A flat, greasy surface with polar edges is hard to hold: the binder has to bury oily side chains snugly while still satisfying the backbone groups and charges around them. That is the problem posed here by beta-1,6-N-acetylglucosaminyltransferase from Providencia, an enzyme that transfers N-acetylglucosamine. The site combines a helix rich in methionine, leucine, isoleucine and phenylalanine with a neighbouring strand that offers aromatic rings, a serine and exposed backbone. Everything told here, structures and binding effects alike, is computed, and nothing has been measured.

Target sequence: MNYVYAIICHKITNPLIFTVNHLLKSNKSIVLLHIDKKTPKIEREKIYSHLGKHSNLYYIEEQESIDVKWGNFSQIEVMLLLMKKALDFEFQYFSLISGDDIPILSRAC

The binder is an 81-residue minibinder built from four helices. Each trial changes the best design so far, called the incumbent, and a swap is kept only if it is predicted to improve on it. The first incumbent is the starting design.

Starting binder: MSIEEKLDEVLKLGKEAFKNAKEGDSEETLKIIKKMVDLLEEIMEKADSDSVISNFVKQLWRALKFFLDNPDVLKEFIKEN

Backbone model:
């Protein structure tokens, strides 16, 4: 039984590091990490360096990554990509977590 | 259809929706989004309310439902693409 956590981020932050490391403590958890397409290569390398390699951590490949535009249809595209990747695992639970504040469509402030 | 099979169909419809959106066909895109919303509602009706998969399905449903309720917003994004 696996819990799949899909995380969307665009830069390395302390909340991202904490969240990923916390989830990875369980051997039943699988973390799918989507780094935004527009994230510079240097910043992608910082994310890889800080989070590292784990058997239950899967990075979405840069060529598959989506340029997520705030309040845009591309947010749905990244959600569908992550669902597709999650279906490669036999899971009982799937959750989407934002590693940064990516609002779904127009949020009134 | 099982929940997993319904999710696979949603993925297939999502690919078609993006294809039609890139071709500028906002009316066909909205029709496909309606089909996706209907499938997600079927999943939410059958899923255990405490399920984490129900939370993801609800988030996806909300995002798609927004475009059905606000078709001019979708048309604007397609036009800008």
């Amino acid at each position: 039984m696996n819990y799949v956590y899909a995380i969307i981020c665009h830069k390395i932050t302390n909340p991202l590091i904490f969240t990923v490391n916390h989830l990875l403590k369980s051997n039943k958890s699988i973390v799918l990490l989507h780094i935004d397409k527009k994230t510079p290569k240097i910043e992608r390398e910082k994310i890889y360096s800080h989070l590292g390699k784990h058997s239950n951590l899967y990075y979405i490949e840069e060529q598959e990554s989506i340029d997520v535009k705030w309040g845009n249809f591309s947010q749905i595209e990244v959600m569908l990509l992550l669902m597709k990747k999650a279906l490669d695992f036999e899971f009982q639970y799937f959750s989407l977590i934002s590693g940064d504040d990516i609002p779904i469509l127009s949020r009134a402030c | 259809m099982s929940i997993e099979e319904k999710l696979d169909e949603v993925l297939k419809l999502g690919k078609e929706a993006f294809k039609n959106a890139k071709e500028g066909d906002s009316e066909e895109t909205l029709k496909i989004i309606k089909k996706m919303v209907d499938l997600l509602e079927e999943i939410m009706e059958k899923a255990d309310s405490d399920s984490v998969i129900s939370n993801f399905v609800k988030q996806l449903w909300r995002a798609l439902k927004f475009f059905l309720d606000n078709p001019d917003v979708l048309k604007e994004f397609i036009k800008e693409n």

In the starting model, binder residues Leu7, Leu11, Phe56 and Leu60 cover the target helix around Met79, Leu80 and Met83. Phe18, Leu64 and Phe67 cover its other end, around Phe73 and Ile76, and Val52 meets the strand.

What happens when p.Asn55Met puts a longer, oily side chain near the start of binder helix 3? The predicted effect is negative, and the starting design stays the incumbent. Asn55 only grazes target Ser95, while Met55 has no reliably modelled position. A plausible reason is that an oily chain gains little beside a polar serine.

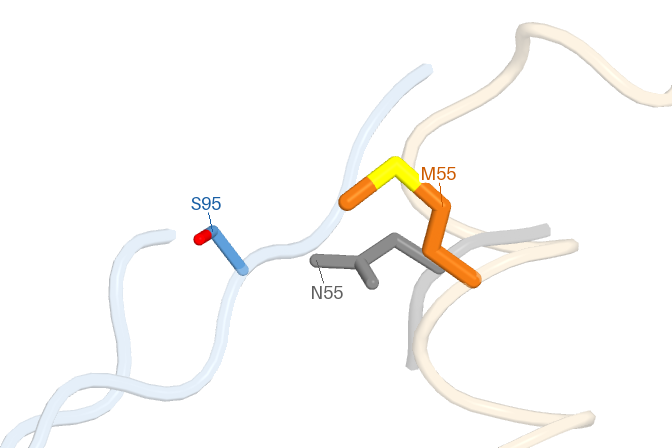
Close-up of p.Asn55Met, with the old side chain in gray, the new one in orange and target Ser95 in blue. In every panel, a dashed line is a polar contact in that particular model; the text counts only contacts that most of the models share.

In the loop before helix 3, how does p.Val52Met compare with the incumbent? The predicted effect is positive, so Met52 is carried forward. Val52 rests against target Tyr93, Phe94 and Ser95; Met52 leaves them and lies against Phe91 instead. The longer, still nonpolar side chain probably suits that aromatic ring.

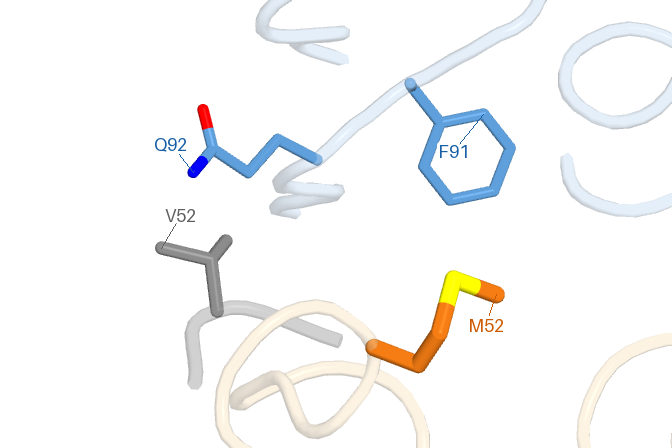
Close-up of p.Val52Met, with target Phe91 and Gln92 drawn.

Can Phe67, in helix 3, take one extra hydroxyl through p.Phe67Tyr? Here the predicted effect is strongly negative, and the swap is dropped. Phe67 nestles against target Asn72, Phe73 and Ile76, whereas Tyr67 cannot be placed with confidence. The added polarity may be poorly tolerated in such an oily pocket.

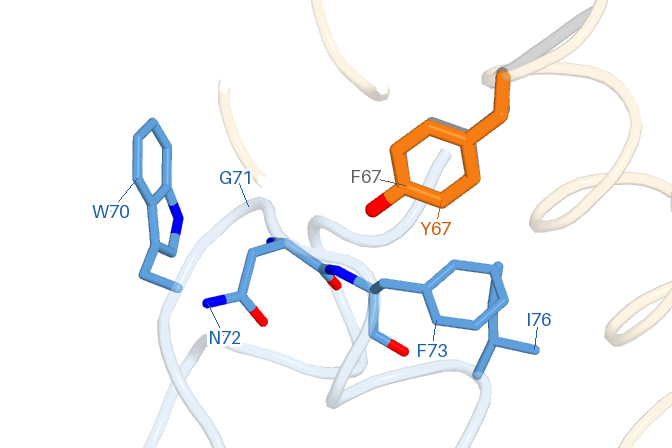
Close-up of p.Phe67Tyr, with target Trp70, Gly71, Asn72, Phe73 and Ile76 drawn.

Next to Met52 in the loop, what does stripping away a side chain with p.Ile53Gly do? It has a positive predicted effect and becomes part of the incumbent. Ile53 has no lasting partner on the target, and Gly53 makes only light contact with Phe91 and Phe94. The larger change is nearby: binder Asn55 now hydrogen-bonds to target Ser95 and rests on it, and the Gln59 side chain hydrogen-bonds to the backbone of Leu96. Removing bulk may let these neighbours settle.

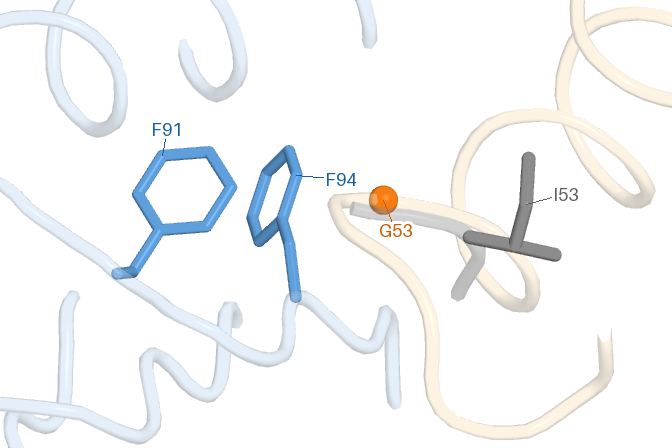
Close-up of p.Ile53Gly, with target Phe91 and Phe94 drawn.

Does Phe18, in helix 1, need its ring, or will p.Phe18Ile serve? The predicted effect is neutral, and the incumbent keeps Phe18. The phenylalanine touches target Phe73, Ile76 and Glu77; isoleucine holds on to Phe73 and Glu77 but loses Ile76, and binder Leu60 lets go of Leu80. Since both side chains are bulky and nonpolar, one can perhaps largely stand in for the other.

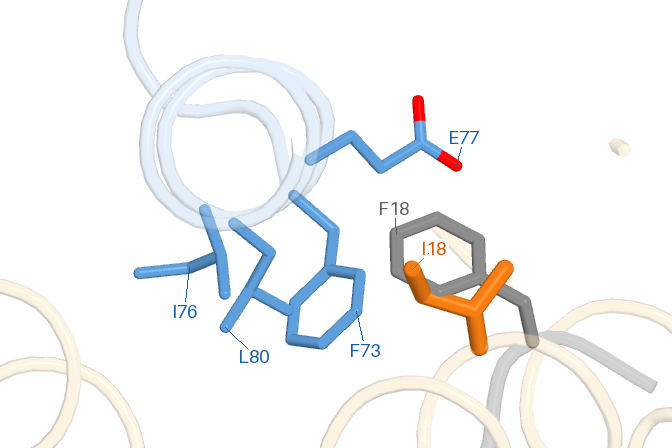
Close-up of p.Phe18Ile, with target Phe73, Ile76, Glu77 and Leu80 drawn.

Helix 3 also carries Phe56: is p.Phe56Tyr an upgrade, given that it keeps the ring and adds a hydroxyl? The predicted effect is negative, and Phe56 remains. Both rings lie against target Met79, Met83 and Phe94, and Tyr56 adds a side-chain hydrogen bond to the backbone of Met79. In exchange, contact with Leu96 and a backbone-to-backbone hydrogen bond with Phe94 disappear, as do the contacts of binder Leu7 with Leu87 and Leu60 with Met83. The new polar bond apparently does not repay those losses.

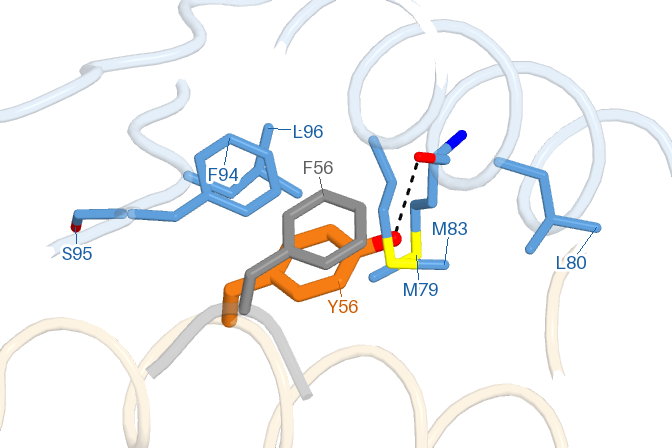
Close-up of p.Phe56Tyr, with target Met79, Leu80, Met83, Phe94, Ser95 and Leu96 drawn.

Helix 1 now receives two swaps together, p.Leu7Phe and p.Ala17Val. Does more oily bulk help? The modelled change is neutral, so neither is adopted. Phe7 touches the same target residues as Leu7, Met83 and Leu87, while Val17 turns Ala17's light brush with Phe73 into firmer contact. The extra nonpolar surface seems to add little, though the pair cannot be separated.

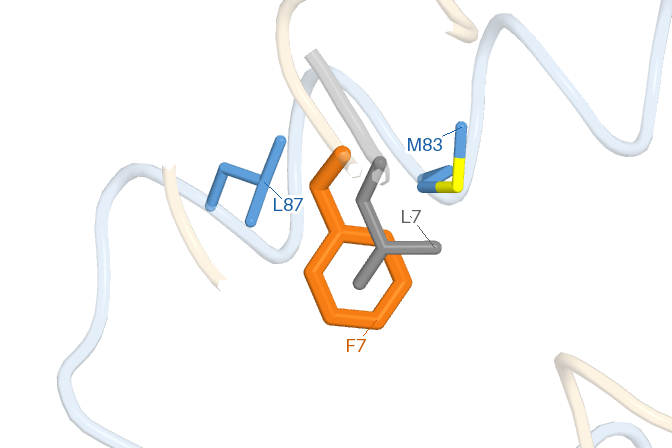
Close-up of p.Leu7Phe, with target Met83 and Leu87 drawn.

How much can hang on p.Leu11Met, a change between two oily side chains of similar size in helix 1? The predicted effect is strongly negative, and Leu11 stays. Met11 still meets Leu80, Met83 and Lys84 on the target, just as Leu11 does. The losses lie elsewhere: Leu7 from Leu87, Val10 from Met83 and Phe18 from Ile76. Methionine's different shape may disturb the helix's fit, but the contacts do not fully explain so large a drop.

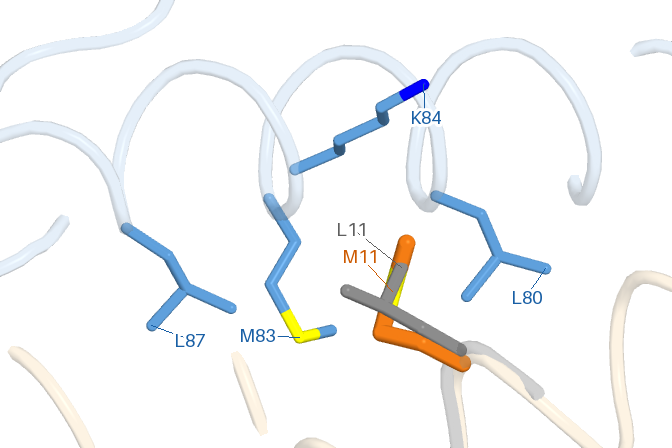
Close-up of p.Leu11Met, with target Leu80, Met83, Lys84 and Leu87 drawn.

What if p.Gln59Ser shortens a polar side chain in helix 3? The predicted effect is neutral, and Gln59 is retained. Its side chain hydrogen-bonds to the backbone of target Leu96 and rests on that residue; the shorter Ser59 only skims Met79, Leu96 and Ile104. Binder Asn55 also loses its hold on Ser95. That these losses cost so little suggests the polar contacts here are worth little in the model.

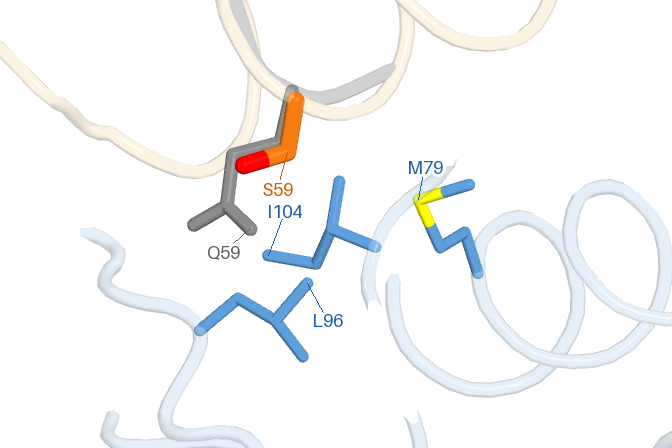
Close-up of p.Gln59Ser, with target Met79, Leu96 and Ile104 drawn.

Two swaps arrive together: p.Met52Ala in the loop and p.Ala63Pro within helix 3. Can the design absorb both? The predicted effect is strongly negative, and both are rejected. Met52 lies on target Phe91 and shares a backbone-to-backbone hydrogen bond with Gln92, while Ala63 sits on Ile76; neither replacement has a trustworthy modelled position. Proline lacks the backbone hydrogen that helices normally use, so it is a likely suspect, but the trial does not isolate it.

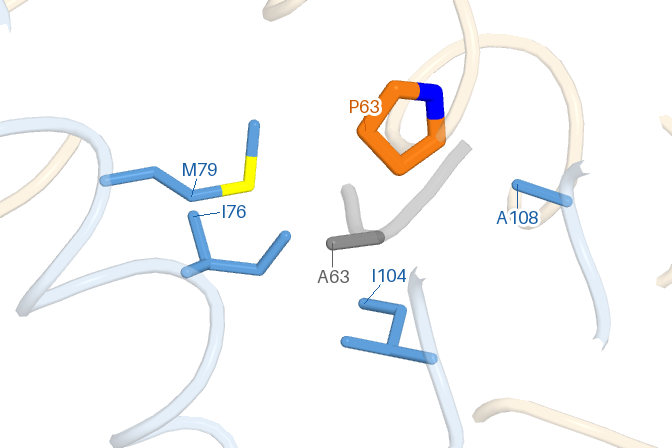
Close-up of p.Ala63Pro, with target Ile76, Met79, Ile104 and Ala108 drawn.

Another pair joins opposite ends of the binder, p.Asp8Arg in helix 1 and p.Phe77Tyr in helix 4. Which way does it move the prediction? The effect is positive, and both swaps enter the incumbent. Asp8 hardly reaches target Leu87, whereas Arg8 rests on it and its side chain hydrogen-bonds to its backbone. Tyr77 keeps Phe73 but gives up Asn72. Arginine's long, polar side chain offers the clearer reason for a gain, though the credit cannot be divided with certainty.

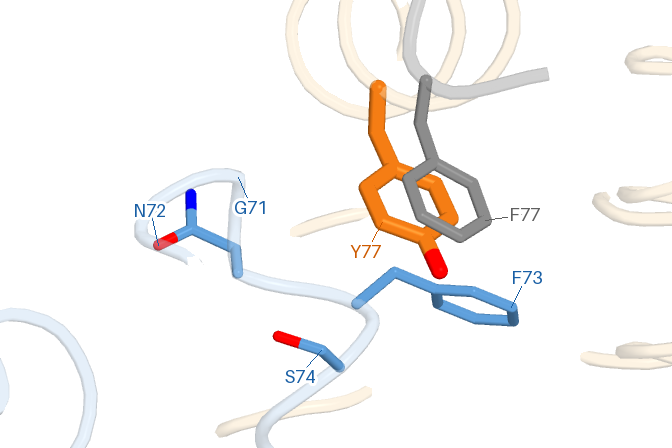
Close-up of p.Phe77Tyr, with target Gly71, Asn72, Phe73 and Ser74 drawn.

Position 55 returns with p.Asn55Pro: can a side chain that cannot hydrogen-bond replace one that does? The predicted effect is positive, and Pro55 is carried forward. Asn55 touches target Tyr93 and Ser95, with side-chain hydrogen bonds to Ser95 and to the backbone of Leu96. Pro55 keeps the two contacts and loses both bonds. The contacts therefore do not explain the gain; proline's rigidity near the start of a helix is one possibility.

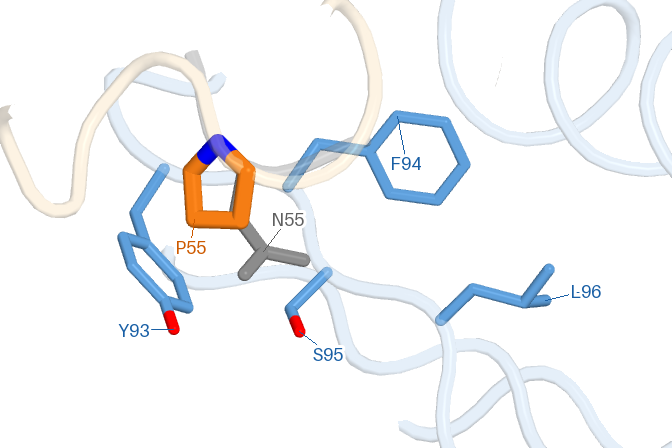
Close-up of p.Asn55Pro, with target Tyr93, Phe94, Ser95 and Leu96 drawn.

How does the interface respond if p.Phe56Ala removes the ring altogether? The predicted effect is negative, and Phe56 stays in place. Ala56 keeps Phe94 and gains Leu96, but it loses Met79, Met83 and the backbone-to-backbone hydrogen bond with Phe94. Binder Ala63 picks up Ile76. A small methyl group probably cannot fill the space a ring occupies between the methionines.

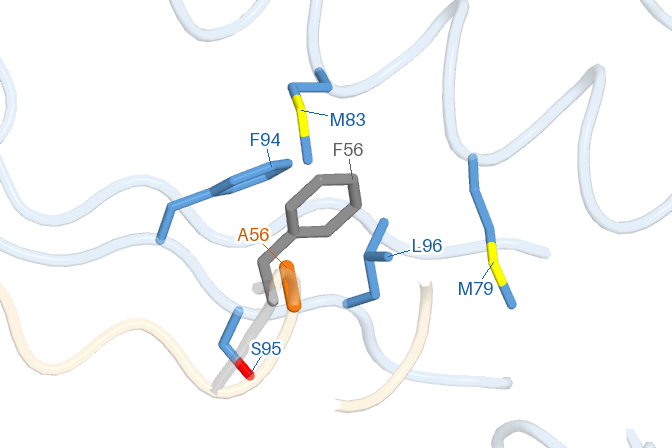
Close-up of p.Phe56Ala, with target Met79, Met83, Phe94, Ser95 and Leu96 drawn.

Would p.Gly14Leu in helix 1 and p.Leu60Met in helix 3, made together, strengthen the oily face? The predicted effect is strongly negative, and the incumbent is unchanged. Gly14 just grazes target Leu80, and Leu60 sits on Met79, Leu80 and Met83; neither new side chain can be placed confidently. Leucine's bulk where glycine fits may be the trouble, but either swap could be responsible.

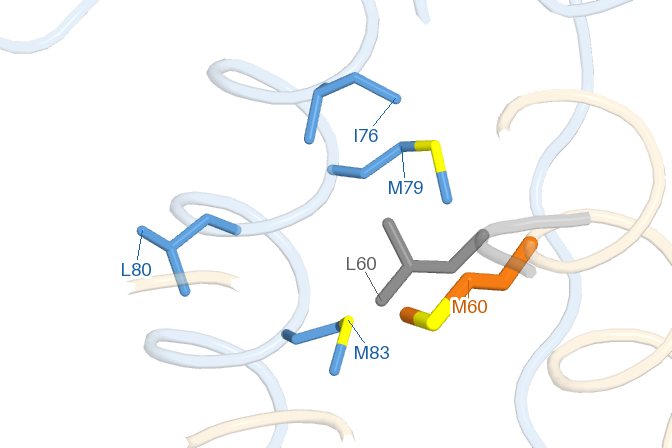
Close-up of p.Leu60Met, with target Ile76, Met79, Leu80 and Met83 drawn.

If more contact is better, should p.Leu64Phe in helix 3 win? The predicted effect is strongly negative, so Leu64 remains. Leu64 touches only Ile76 on the target, while Phe64 reaches Phe73, Ile76 and Leu80. Binder Arg62 and Ala63 also gain contacts, with Ala108 and Ile76, yet Phe18 loses Ile76. The larger ring may crowd its neighbours, a cost that a tally of contacts would miss.

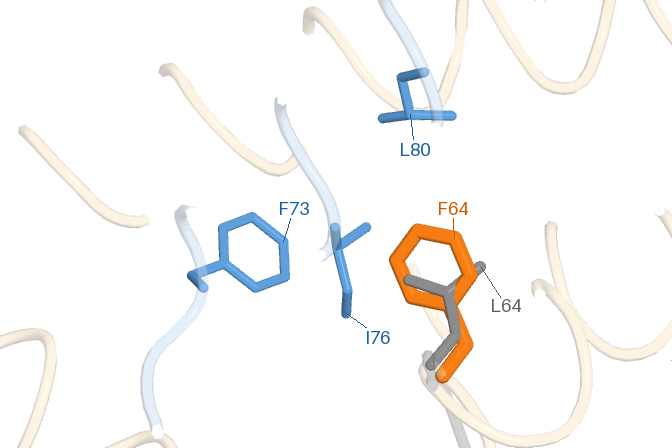
Close-up of p.Leu64Phe, with target Phe73, Ile76 and Leu80 drawn.

Two adjacent swaps in helix 3 follow, p.Pro55Trp and p.Phe56Tyr. Do they work better as a pair? The predicted effect is strongly negative, and neither is kept. Trp55 loses Pro55's contacts with target Tyr93 and Ser95 and finds no steady replacement. Tyr56 keeps Met79, Met83 and Phe94, adds Leu96 and hydrogen-bonds through its side chain to the backbone of Met79, but the backbone-to-backbone bond with Phe94 goes. Gln59 loses its bond to Leu96, while Ala63 gains Ile76. Tryptophan's bulk may fit badly, though the damage cannot be assigned to one swap.

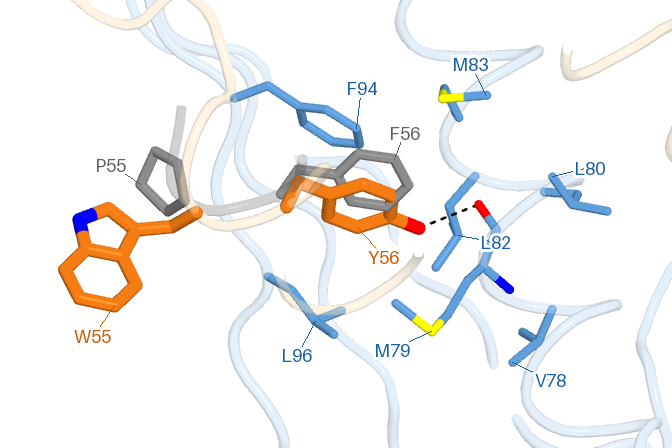
Close-up of p.Phe56Tyr and p.Pro55Trp, with target Val78, Met79, Leu80, Leu82, Met83, Phe94 and Leu96 drawn.

Finally for comparison, what do p.Glu4His in helix 1 and p.Leu64Val in helix 3 do together? Their predicted effect is neutral, and the incumbent stands. Glu4 barely meets target Leu87; His4 rests on Leu87 and Phe91, and its side chain hydrogen-bonds to the backbone of Phe91. Val64 still covers Ile76, as Leu64 does. The new edge contacts bring no visible net benefit, perhaps because they are exposed, or because the other swap offsets them.

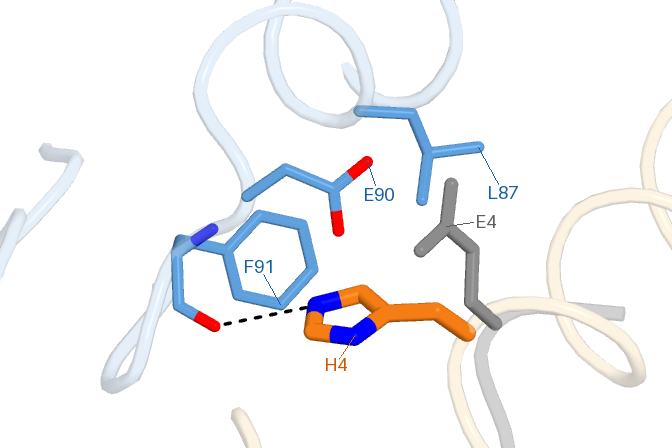
Close-up of p.Glu4His, with target Leu87, Glu90 and Phe91 drawn.

The best design overall therefore carries p.Asp8Arg, p.Val52Met, p.Ile53Gly, p.Asn55Pro and p.Phe77Tyr, and its predicted improvement over the starting design is large.

Final binder: MSIEEKLREVLKLGKEAFKNAKEGDSEETLKIIKKMVDLLEEIMEKADSDSMGSPFVKQLWRALKFFLDNPDVLKEYIKEN

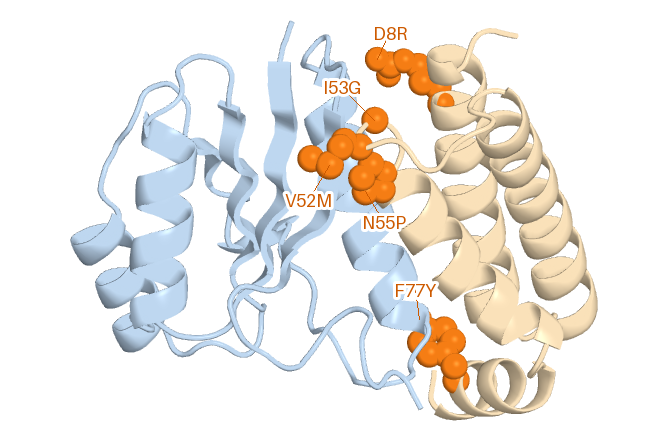
The whole final complex, with the target in pale blue, the binder in pale orange and the side chains that differ from the start as orange spheres.

What does this target want from a binder? The predictions favor a closely fitted oily core. Phe56 should stay phenylalanine against Met79, Met83 and Phe94, since both tyrosine and alanine do worse, and Phe67 should stay phenylalanine against Asn72, Phe73 and Ile76. Leu11 is best left as leucine. Position 64 wants a modest aliphatic side chain over Ile76: phenylalanine is too much, while valine appears tolerated, though it was tried only alongside another swap. Position 18 accepts phenylalanine or isoleucine. Leu60 probably matters too, but its only trial is confounded.

Around the strand, methionine at 52 and glycine at 53 are favored, and proline at 55 is preferred to asparagine. Gln59 can be shortened to serine at little predicted cost. At the helix's far edge, arginine at 8 is a promising partner for the backbone of Leu87, with some doubt because it arrived together with Tyr77.

What the predictions warn against is polarity added to the buried rings, bulk forced into filled space and, more tentatively, proline in the middle of helix 3. They also caution against chasing contacts for their own sake: a swap can touch more of the target and still be expected to bind less well.